User: The target is a CRP/FNR family transcriptional regulator, an anaerobic regulatory protein from Alteromonadales.

Target sequence: MSLDINKVVIKTSLTSCFGSHFKEVEGANAFIDELAEDAEEVSFAQGEYVFREKDAPEYVYIPESGSLMLERSTASGSRQVFAFLFTGNLAGLSENVSYSFSAKALTNCVVIRISRKLMQDIFDKYPAVAKRYHDVTGHILSLILDQLFIMGQKSAHQRLAHFLLDMEHRLGRGTHRFLLPMSRQDIADYLGMSLETASRGFSKLKKDGLISIESNYQITVTDSEKLISYAD

Starting nanobody, numbered sequentially: QVQLVESGGGLVQAGGTLKLSCAASGSISIMSQLAWYRQAPGKQRELVASIMGGYFTSYADSVKGRFTISKDNAENTLYLRMNSLKPEDTAVYYCKATRLSGLTLSEYWGQGTQVTVSS

In silico complex, binder last:
Amino acid sequence: MSLDINKVVIKTSLTSCFGSHFKEVEGANAFIDELAEDAEEVSFAQGEYVFREKDAPEYVYIPESGSLMLERSTASGSRQVFAFLFTGNLAGLSENVSYSFSAKALTNCVVIRISRKLMQDIFDKYPAVAKRYHDVTGHILSLILDQLFIMGQKSAHQRLAHFLLDMEHRLGRGTHRFLLPMSRQDIADYLGMSLETASRGFSKLKKDGLISIESNYQITVTDSEKLISYAD
Amino acid sequence: QVQLVESGGGLVQAGGTLKLSCAASGSISIMSQLAWYRQAPGKQRELVASIMGGYFTSYADSVKGRFTISKDNAENTLYLRMNSLKPEDTAVYYCKATRLSGLTLSEYWGQGTQVTVSS
């Protein structure tokens, strides 16, 4: 395994977690260097679980390639999909005694894993980094709460349009074309709607000329202005 | 990667009006926060105005009642209308967009536009 590749992925993930000025924090480079020495590459096949909810949280995971989905079962036995994770997103850094969600590979994946215990020990060596992490986590929580309020005000079709714009942003690489790695059921569970409602939503957007759908979940946003309007 | 480009800055006399624009290369309708910051020479960058979740506006006390933040999702543009400008408003003004997707925070900044208010 290449230390340079691990450093790039870890630094990208930490920058995403801490904000754009993380590299200027005292000890940030040394912190990354120590994490990279512990890091391991691990491969997962499509459909495999990287970790399961209620298991002891031994590792933190960062996808190097492929896509992951965070999910859990609700009390009613249905499934909740919490998030989709792509290259450089961080999973499993939890302060509780067990993982709150299962992480499932949506594609064949290579992930970087780091001992959670060691990561916590390294945080103790770099108090400025640890303080920055706690500050960023508080800011993220505030943004999540505002986002949940706003998404609770949107109809099913508005949520689907918003999701597609988000995926275009995260997966389109600056274009309007992207491949959705998750199923329609996964999207429905993520957006809090039935599979039937999600499927009708996709069909409506296609019929109205806002998106095109090719085989294997390839989406093109064909009328960005109208799709943005639908999301409002 | 979203790019943000500010425009509309310049020199204006006290009491004047300016409207700043921030053009985005990607959709602003999916951003969790849109904001204007400013930095006067020798001072820390400070928040001027923000839109949280597309609905909740907030203003620094020093600009309340004089500045108005707004956006146009269709044009992917964020605005700051500045009325009753004072010399103390002189600063570089920066556009910021924040996207929270799952647990990942992405922040985008513009390069800034200079506003100078003469007395």
């Amino acid at each position: 395994m290449s230390l340079d590749i691990n450093k790039v992925v870890i630094k990208t993930s930490l920058t995403s977690c801490f904000g754009s000025h993380f590299k200027e924090v005292e000890g940030a480079n040394a912190f990354i260097d120590e994490l990279a020495e512990d890091a391991e590459e691990v491969s997962f096949a499509q459909g495999e679980y990287v970790f399961r909810e209620k298991d002891a949280p031994e590792y933190v995971y960062i996808p190097e390639s492929g896509s992951l989905m965070l999910e859990r079962s609700t009390a009613s036995g249905s499934r909740q999909v919490f998030a989709f994770l792509f290259t450089g997103n961080l999973a499993g850094l939890s302060e509780n005694v067990s993982y709150s969600f299962s992480a499932k590979a949506l594609t064949n994946c290579v992930v970087i894993r780091i001992s959670r215990k060691l990561m916590q020990d390294i945080f103790d060596k770099y108090p400025a980094v640890a303080k920055r992490y706690h500050d960023v986590t508080g800011h993220i929580l505030s943004l999540i709460l505002d986002q949940l309020f706003i998404m609770g005000q949107k109809s099913a079709h508005q949520r689907l349009a918003h999701f597609l714009l988000d995926m275009e942003h995260r997966l389109g690489r600056g274009t309007h074309r992207f491949l959705l790695p998750m199923s329609r059921q996964d999207i429905a569970d993520y957006l809090g709607m039935s599979l039937e409602t999600a499927s009708r939503g996709f069909s409506k957007l296609k019929k109205d000329g806002l998106i095109s759908i090719e085989s294997n979940y390839q989406i093109t946003v064909t009328d960005s202005e109208k799709l943005i309007s639908y999301a409002d | 990667q979203v790019q943000l480009v500010e425009s509309g800055g310049g020199l204006v006399q006290a009491g004047g009006t300016l409207k700043l624009s921030c053009a985005a290369s990607g959709s602003i309708s999916i951003m969790s926060q849109l904001a204007w910051y400013r930095q006067a020479p020798g001072k820390q960058r400070e928040l001027v105005a923000s839109i949280m979740g597309g609905y909740f506006t907030s203003y620094a006390d020093s600009v309340k009642g004089r500045f108005t933040i707004s956006k146009d999702n269709a044009e992917n543009t964020l605005y700051l209308r500045m009325n009753s400008l004072k010399p103390e408003d002189t600063a570089v003004y920066y556009c910021k967009a924040t996207r929270l997707s799952g647990l990942t925070l992405s922040e985008y900044w513009g390069q800034g536009t200079q506003v100078t208010v003469s007395s």

Reply: All structures and outcomes here are computed predictions, and none is confirmed by experiment.

User: What does S101G+G102S do? Binder S101 hydrogen-bonds to target D166 and R170, while G102 grazes target A83.

Reply: It scores below the starting design. No reliable pose emerges, possibly because glycine cannot make the serine's side-chain bonds or because position 102 loses flexibility.

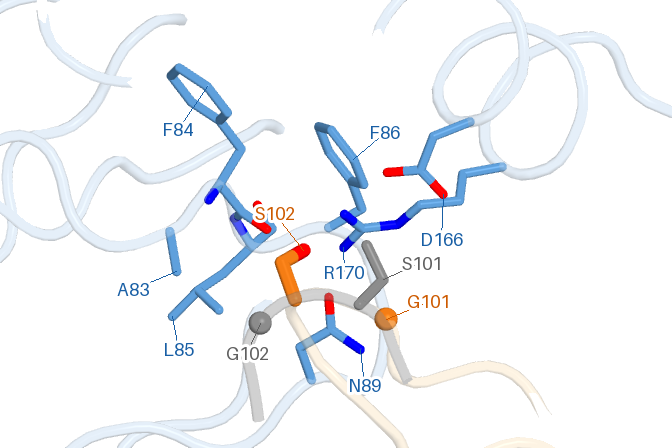
S101G+G102S overlaid on the earlier pose near target A83, D166 and R170, with old side chains gray, new ones orange and target residues blue. Here and below, any dashes link polar atoms that lie close in one sampled model; the text goes by what most predictions agree on, which may be fewer bonds.

User: And L100K+S101K+L103M? Binder L100 rests on target I140, L143 and I144, S101 bonds to target D166 and R170, and L103 meets target F82.

Reply: This variant is inferior to the start by the score, and its placement is uncertain. Lysines probably suit neither the hydrophobic patch nor the neighborhood of positively charged target R170.

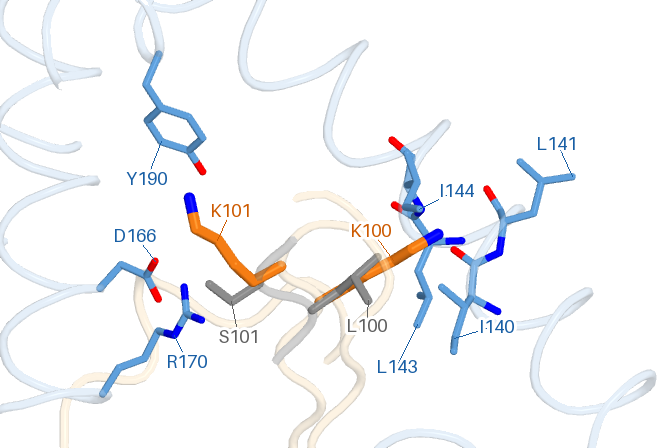
L100K+S101K overlaid on the earlier pose near target I140, L143, I144 and R170.

User: What about G54S? Binder G54, in CDR2, has no steady target contact.

Reply: It scores above the start and becomes the running best. The serine makes no steady contact either, so any effect seems indirect. Binder I30 moves from target L165 and H169 to I228, and binder R99 gains hydrogen bonds to target H169 and the L165 backbone.

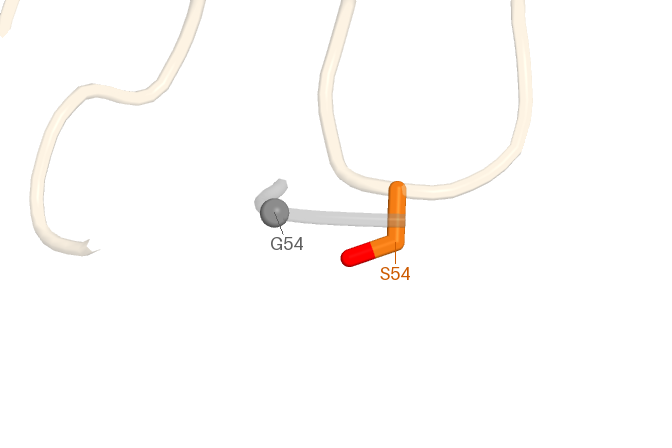
G54S, with no target residue close enough to draw.

User: Next is S29L+Y55R+R99K. Binder S29 brushes target I228, Y55 lies against target I150, and R99 adds a salt bridge with target D166 to those hydrogen bonds.

Reply: By the score it is far superior to the running best, and all three replacements carry forward. The pose shifts: L29 packs against target H162, I228, A231 and D232, R55 only skims D232, and K99 keeps the salt bridge. Leucine may supply a hydrophobic anchor, though this variant alone cannot assign credit.

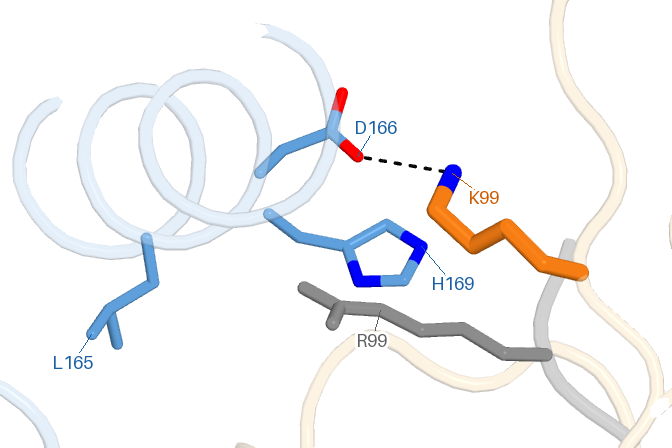
R99K beside target L165, D166 and H169.

User: How does S32M+L103K fare? Binder S32 now sits against target L143, and L103 lightly touches target I140 and I144.

Reply: It falls far below the running best in score, with no dependable pose. Methionine may crowd the interface, or lysine may bring charge into hydrophobic surroundings.

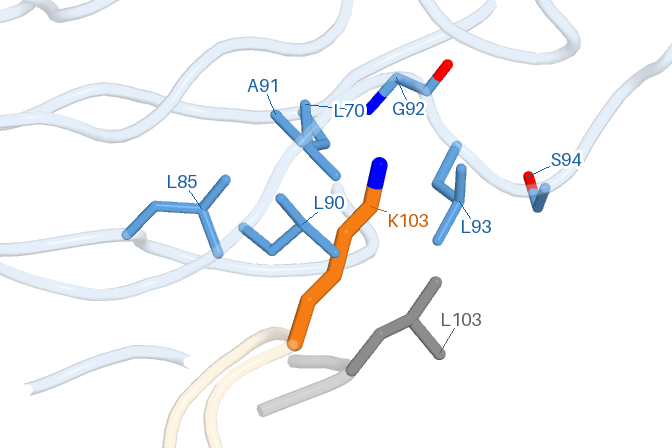
L103K overlaid on the earlier pose near target L70, L85, L90 and L93.

User: And T98P+T104D? Binder T98 grazes target H139 and L143, while T104 contacts target N89 and hydrogen-bonds to the L90 backbone.

Reply: The score marks it as far inferior, and the binder has no settled placement. Proline could distort CDR3, and aspartate cannot donate a hydrogen bond as threonine can.

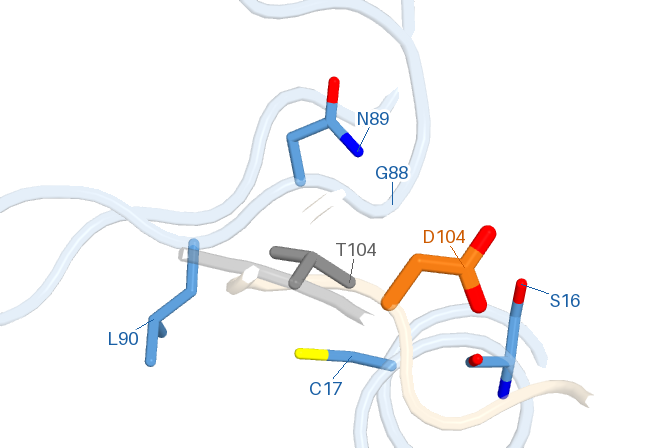
T104D overlaid on the earlier pose near target G88, N89 and L90.

User: What happens with L29S alone? Binder L29 fits against target H162, I228, A231 and D232.

Reply: It scores far below the running best. Serine only brushes target H162, L165 and I228, and farther away binder M52 loses target L143 and binder S54 loses its bonds to target D146. This isolates the leucine's value and suggests that its packing steadies CDR2 as well.

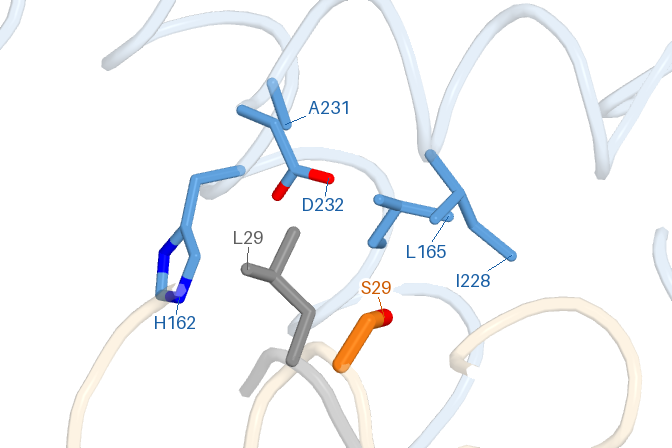
L29S among target H162, L165, I228, A231 and D232.

User: What of G102M+L103I? Binder G102 is in slight contact with target A83, and L103 with target I140 and I144.

Reply: It scores about level, so the running best stays. M102 packs against target A83 and L85, and I103 against target L90, while binder L105 loses a backbone bond to target H21. Hydrophobic side chains seem tolerated here, but extra contacts need not improve the prediction.

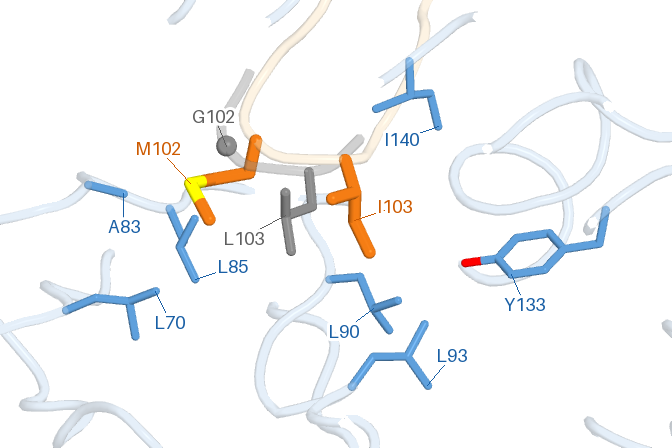
G102M+L103I near target A83, L85, L90 and I140.

User: How about L29H+Q33T+Y108H? Binder L29 occupies the patch around target I228, Q33 hydrogen-bonds to target H139, and Y108 bonds to and rests on target H169.

Reply: That is far inferior by the score. In a shifted pose, H29 meets target L165 and I228, T33 skims target L143, and H108 has no steady contact. Losing the leucine and both hydrogen bonds probably all matters.

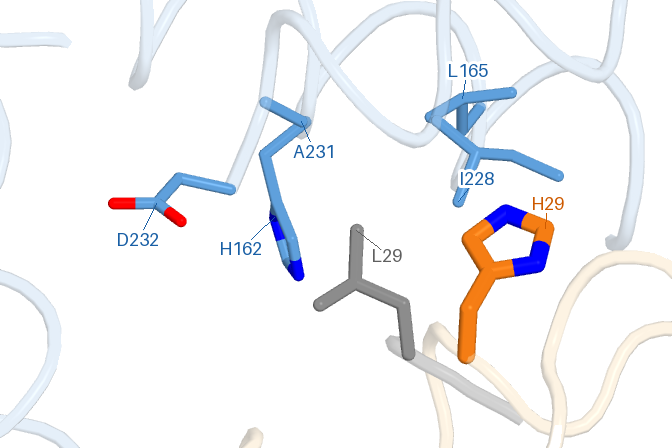
L29H near target H162, L165 and I228.

User: And S27V+T98M+L105N? Binder S27 brushes target I228, and T98 target H139 and L143. Binder L105 lies against target H21, H139 and I140, with a backbone bond to H21.

Reply: It scores far below the running best and yields no trustworthy pose. Polar asparagine may be a poor substitute for leucine's packing, although the other replacements could contribute.

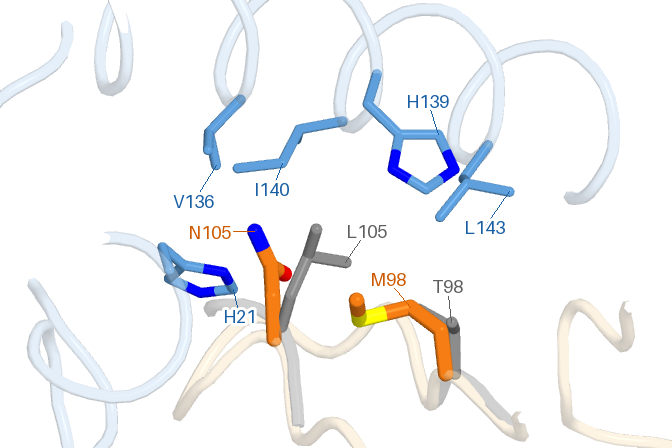
T98M+L105N overlaid on the earlier pose near target H21, H139, I140 and L143.

User: What does Q33L+T104R give? Binder Q33 bonds to target H139, and T104 engages target N89 and L90.

Reply: A far inferior design, by the score. L33 packs against target L143 and R104 bonds to the target S16 backbone, but the pose moves and binder L29 loses most of its partners. The new contacts apparently cannot make up for those lost.

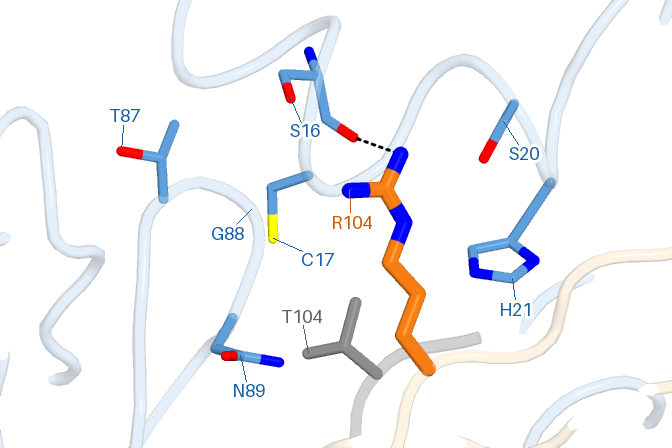
T104R near target S16, G88 and N89.

User: Next is I30L+K99R. Binder I30 contacts target H162, L165, D166 and H169, while K99 forms a salt bridge with D166 and leans on H169.

Reply: This scores far below the running best, although L30 keeps the same partners and R99 keeps the bridge and adds a bond to target H169. The contacts explain little, but arginine's charge lies near target R170, and binder Q33 loses its bond to target H139.

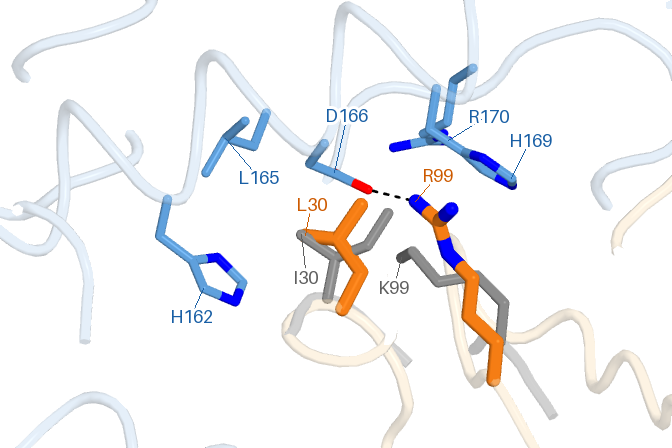
I30L+K99R beside target H162, L165, D166, H169 and R170.

User: What about S27M+M52E+T104S? Binder S27 skims target I228, M52 covers target L143 and D146, and T104 meets target N89 and L90.

Reply: By the score it is far inferior. All three new side chains make only glancing contact, and the shifted pose costs binder L29 most of its packing. Glutamate at 52 may be repelled by target D146.

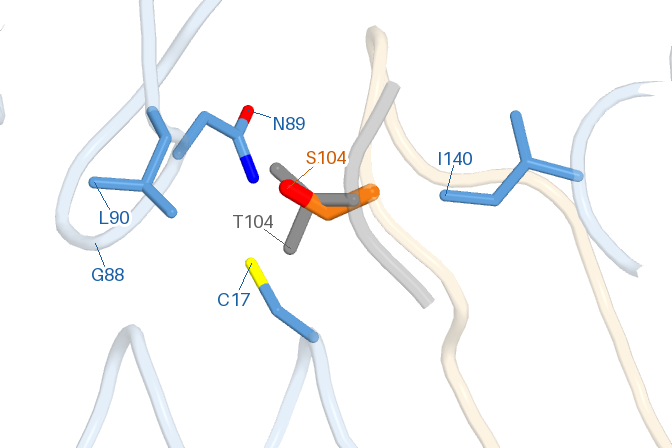
T104S near target C17, N89, L90 and I140.

User: And I30L+K99Y+E107D? Binder I30 sits against target H162, L165, D166 and H169, K99 pairs with D166, and E107 grazes target S20 and H21.

Reply: It scores below the running best. L30 and D107 keep their predecessors' partners, and Y99 hydrogen-bonds to target D166 and packs against H169 and R170. However, binder S54 loses target D146 and I150. I30L recurs in these setbacks, so its shape may matter, but it is never tested alone.

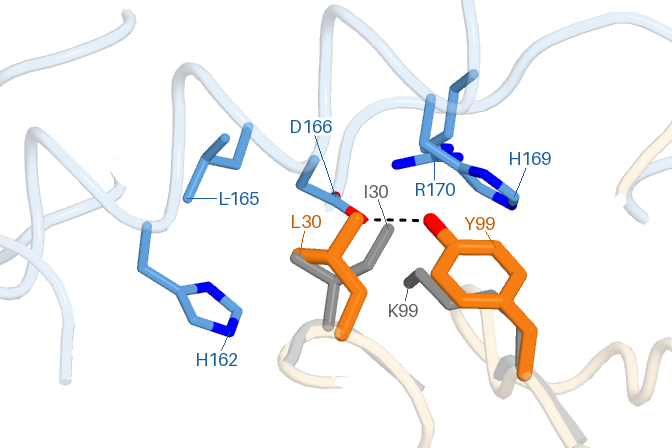
I30L+K99Y beside target L165, D166, H169 and R170.

User: How does S54T+T98S+K99E do? Binder S54 now bonds to target D146 and packs against F149 and I150. Binder T98 brushes target H139 and L143, and K99 bridges to target D166.

Reply: It is inferior by the score, and the pose shifts. T54 has no steady contact, S98 meets target L143, and E99 bonds to target H169 but forfeits the salt bridge. An acid near target D166 and extra bulk at 54 are both plausible causes.

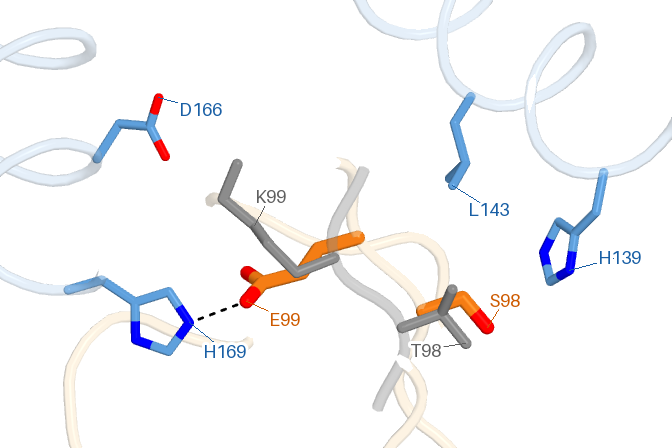
T98S+K99E near target H139, L143, D166 and H169.

User: What about K99Y+L103F? Binder K99 pairs with target D166 and rests on H169, while L103 only grazes target I140 and I144.

Reply: It scores above the running best, and both replacements are kept. Y99 hydrogen-bonds to target D166 and packs against D166, H169 and R170, while F103 settles onto target I140 and I144. The broader aromatic surfaces may outweigh the lost salt bridge and two lost bonds at binder T104 and L105. Neither replacement is isolated.

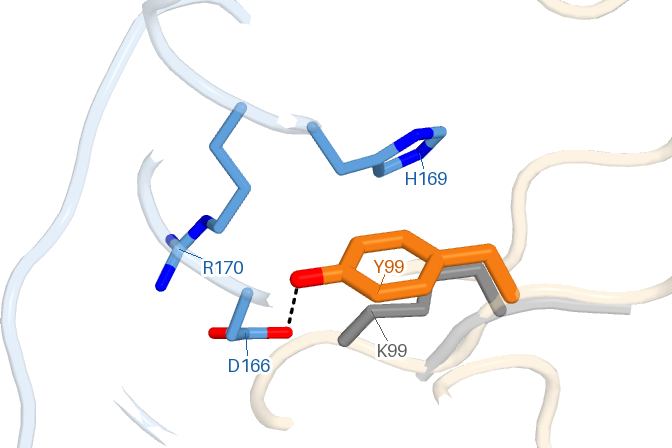
K99Y beside target D166, H169 and R170.

User: Which design is best overall, and what does this target want?

Reply: That K99Y+L103F variant, which scores far above the start and has a confidently predicted interface. Relative to the start it carries S29L+G54S+Y55R+R99Y+L103F.

Its sequence: QVQLVESGGGLVQAGGTLKLSCAASGSILIMSQLAWYRQAPGKQRELVASIMGSRFTSYADSVKGRFTISKDNAENTLYLRMNSLKPEDTAVYYCKATYLSGFTLSEYWGQGTQVTVSS

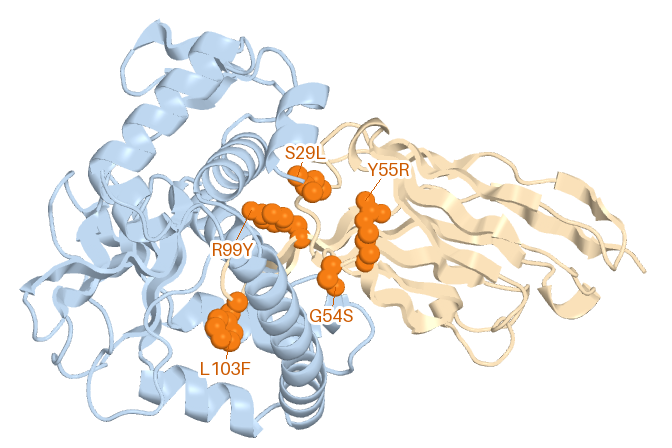
The final complex, with the target pale blue, the binder pale orange and side chains differing from the start as orange spheres.

The predictions favor hydrophobic binder side chains on two target patches: L29 and I30 around target H162, L165 and I228, and L100, F103, L105 and M52 along target I140, L143 and I144. Around these, they favor hydrogen bonds from binder S54 to target D146, Q33 to H139, Y99 to D166, S101 to R170, T104 to N89 and Y108 to H169. Only L29 and S54 have support from single replacements.

They disfavor shrinking binder L29. More tentatively, since these changes come in groups, they argue against charge at binder 52, 100, 101, 103 or 104, glutamate at 99, proline at 98, asparagine at 105 and leucine at 30.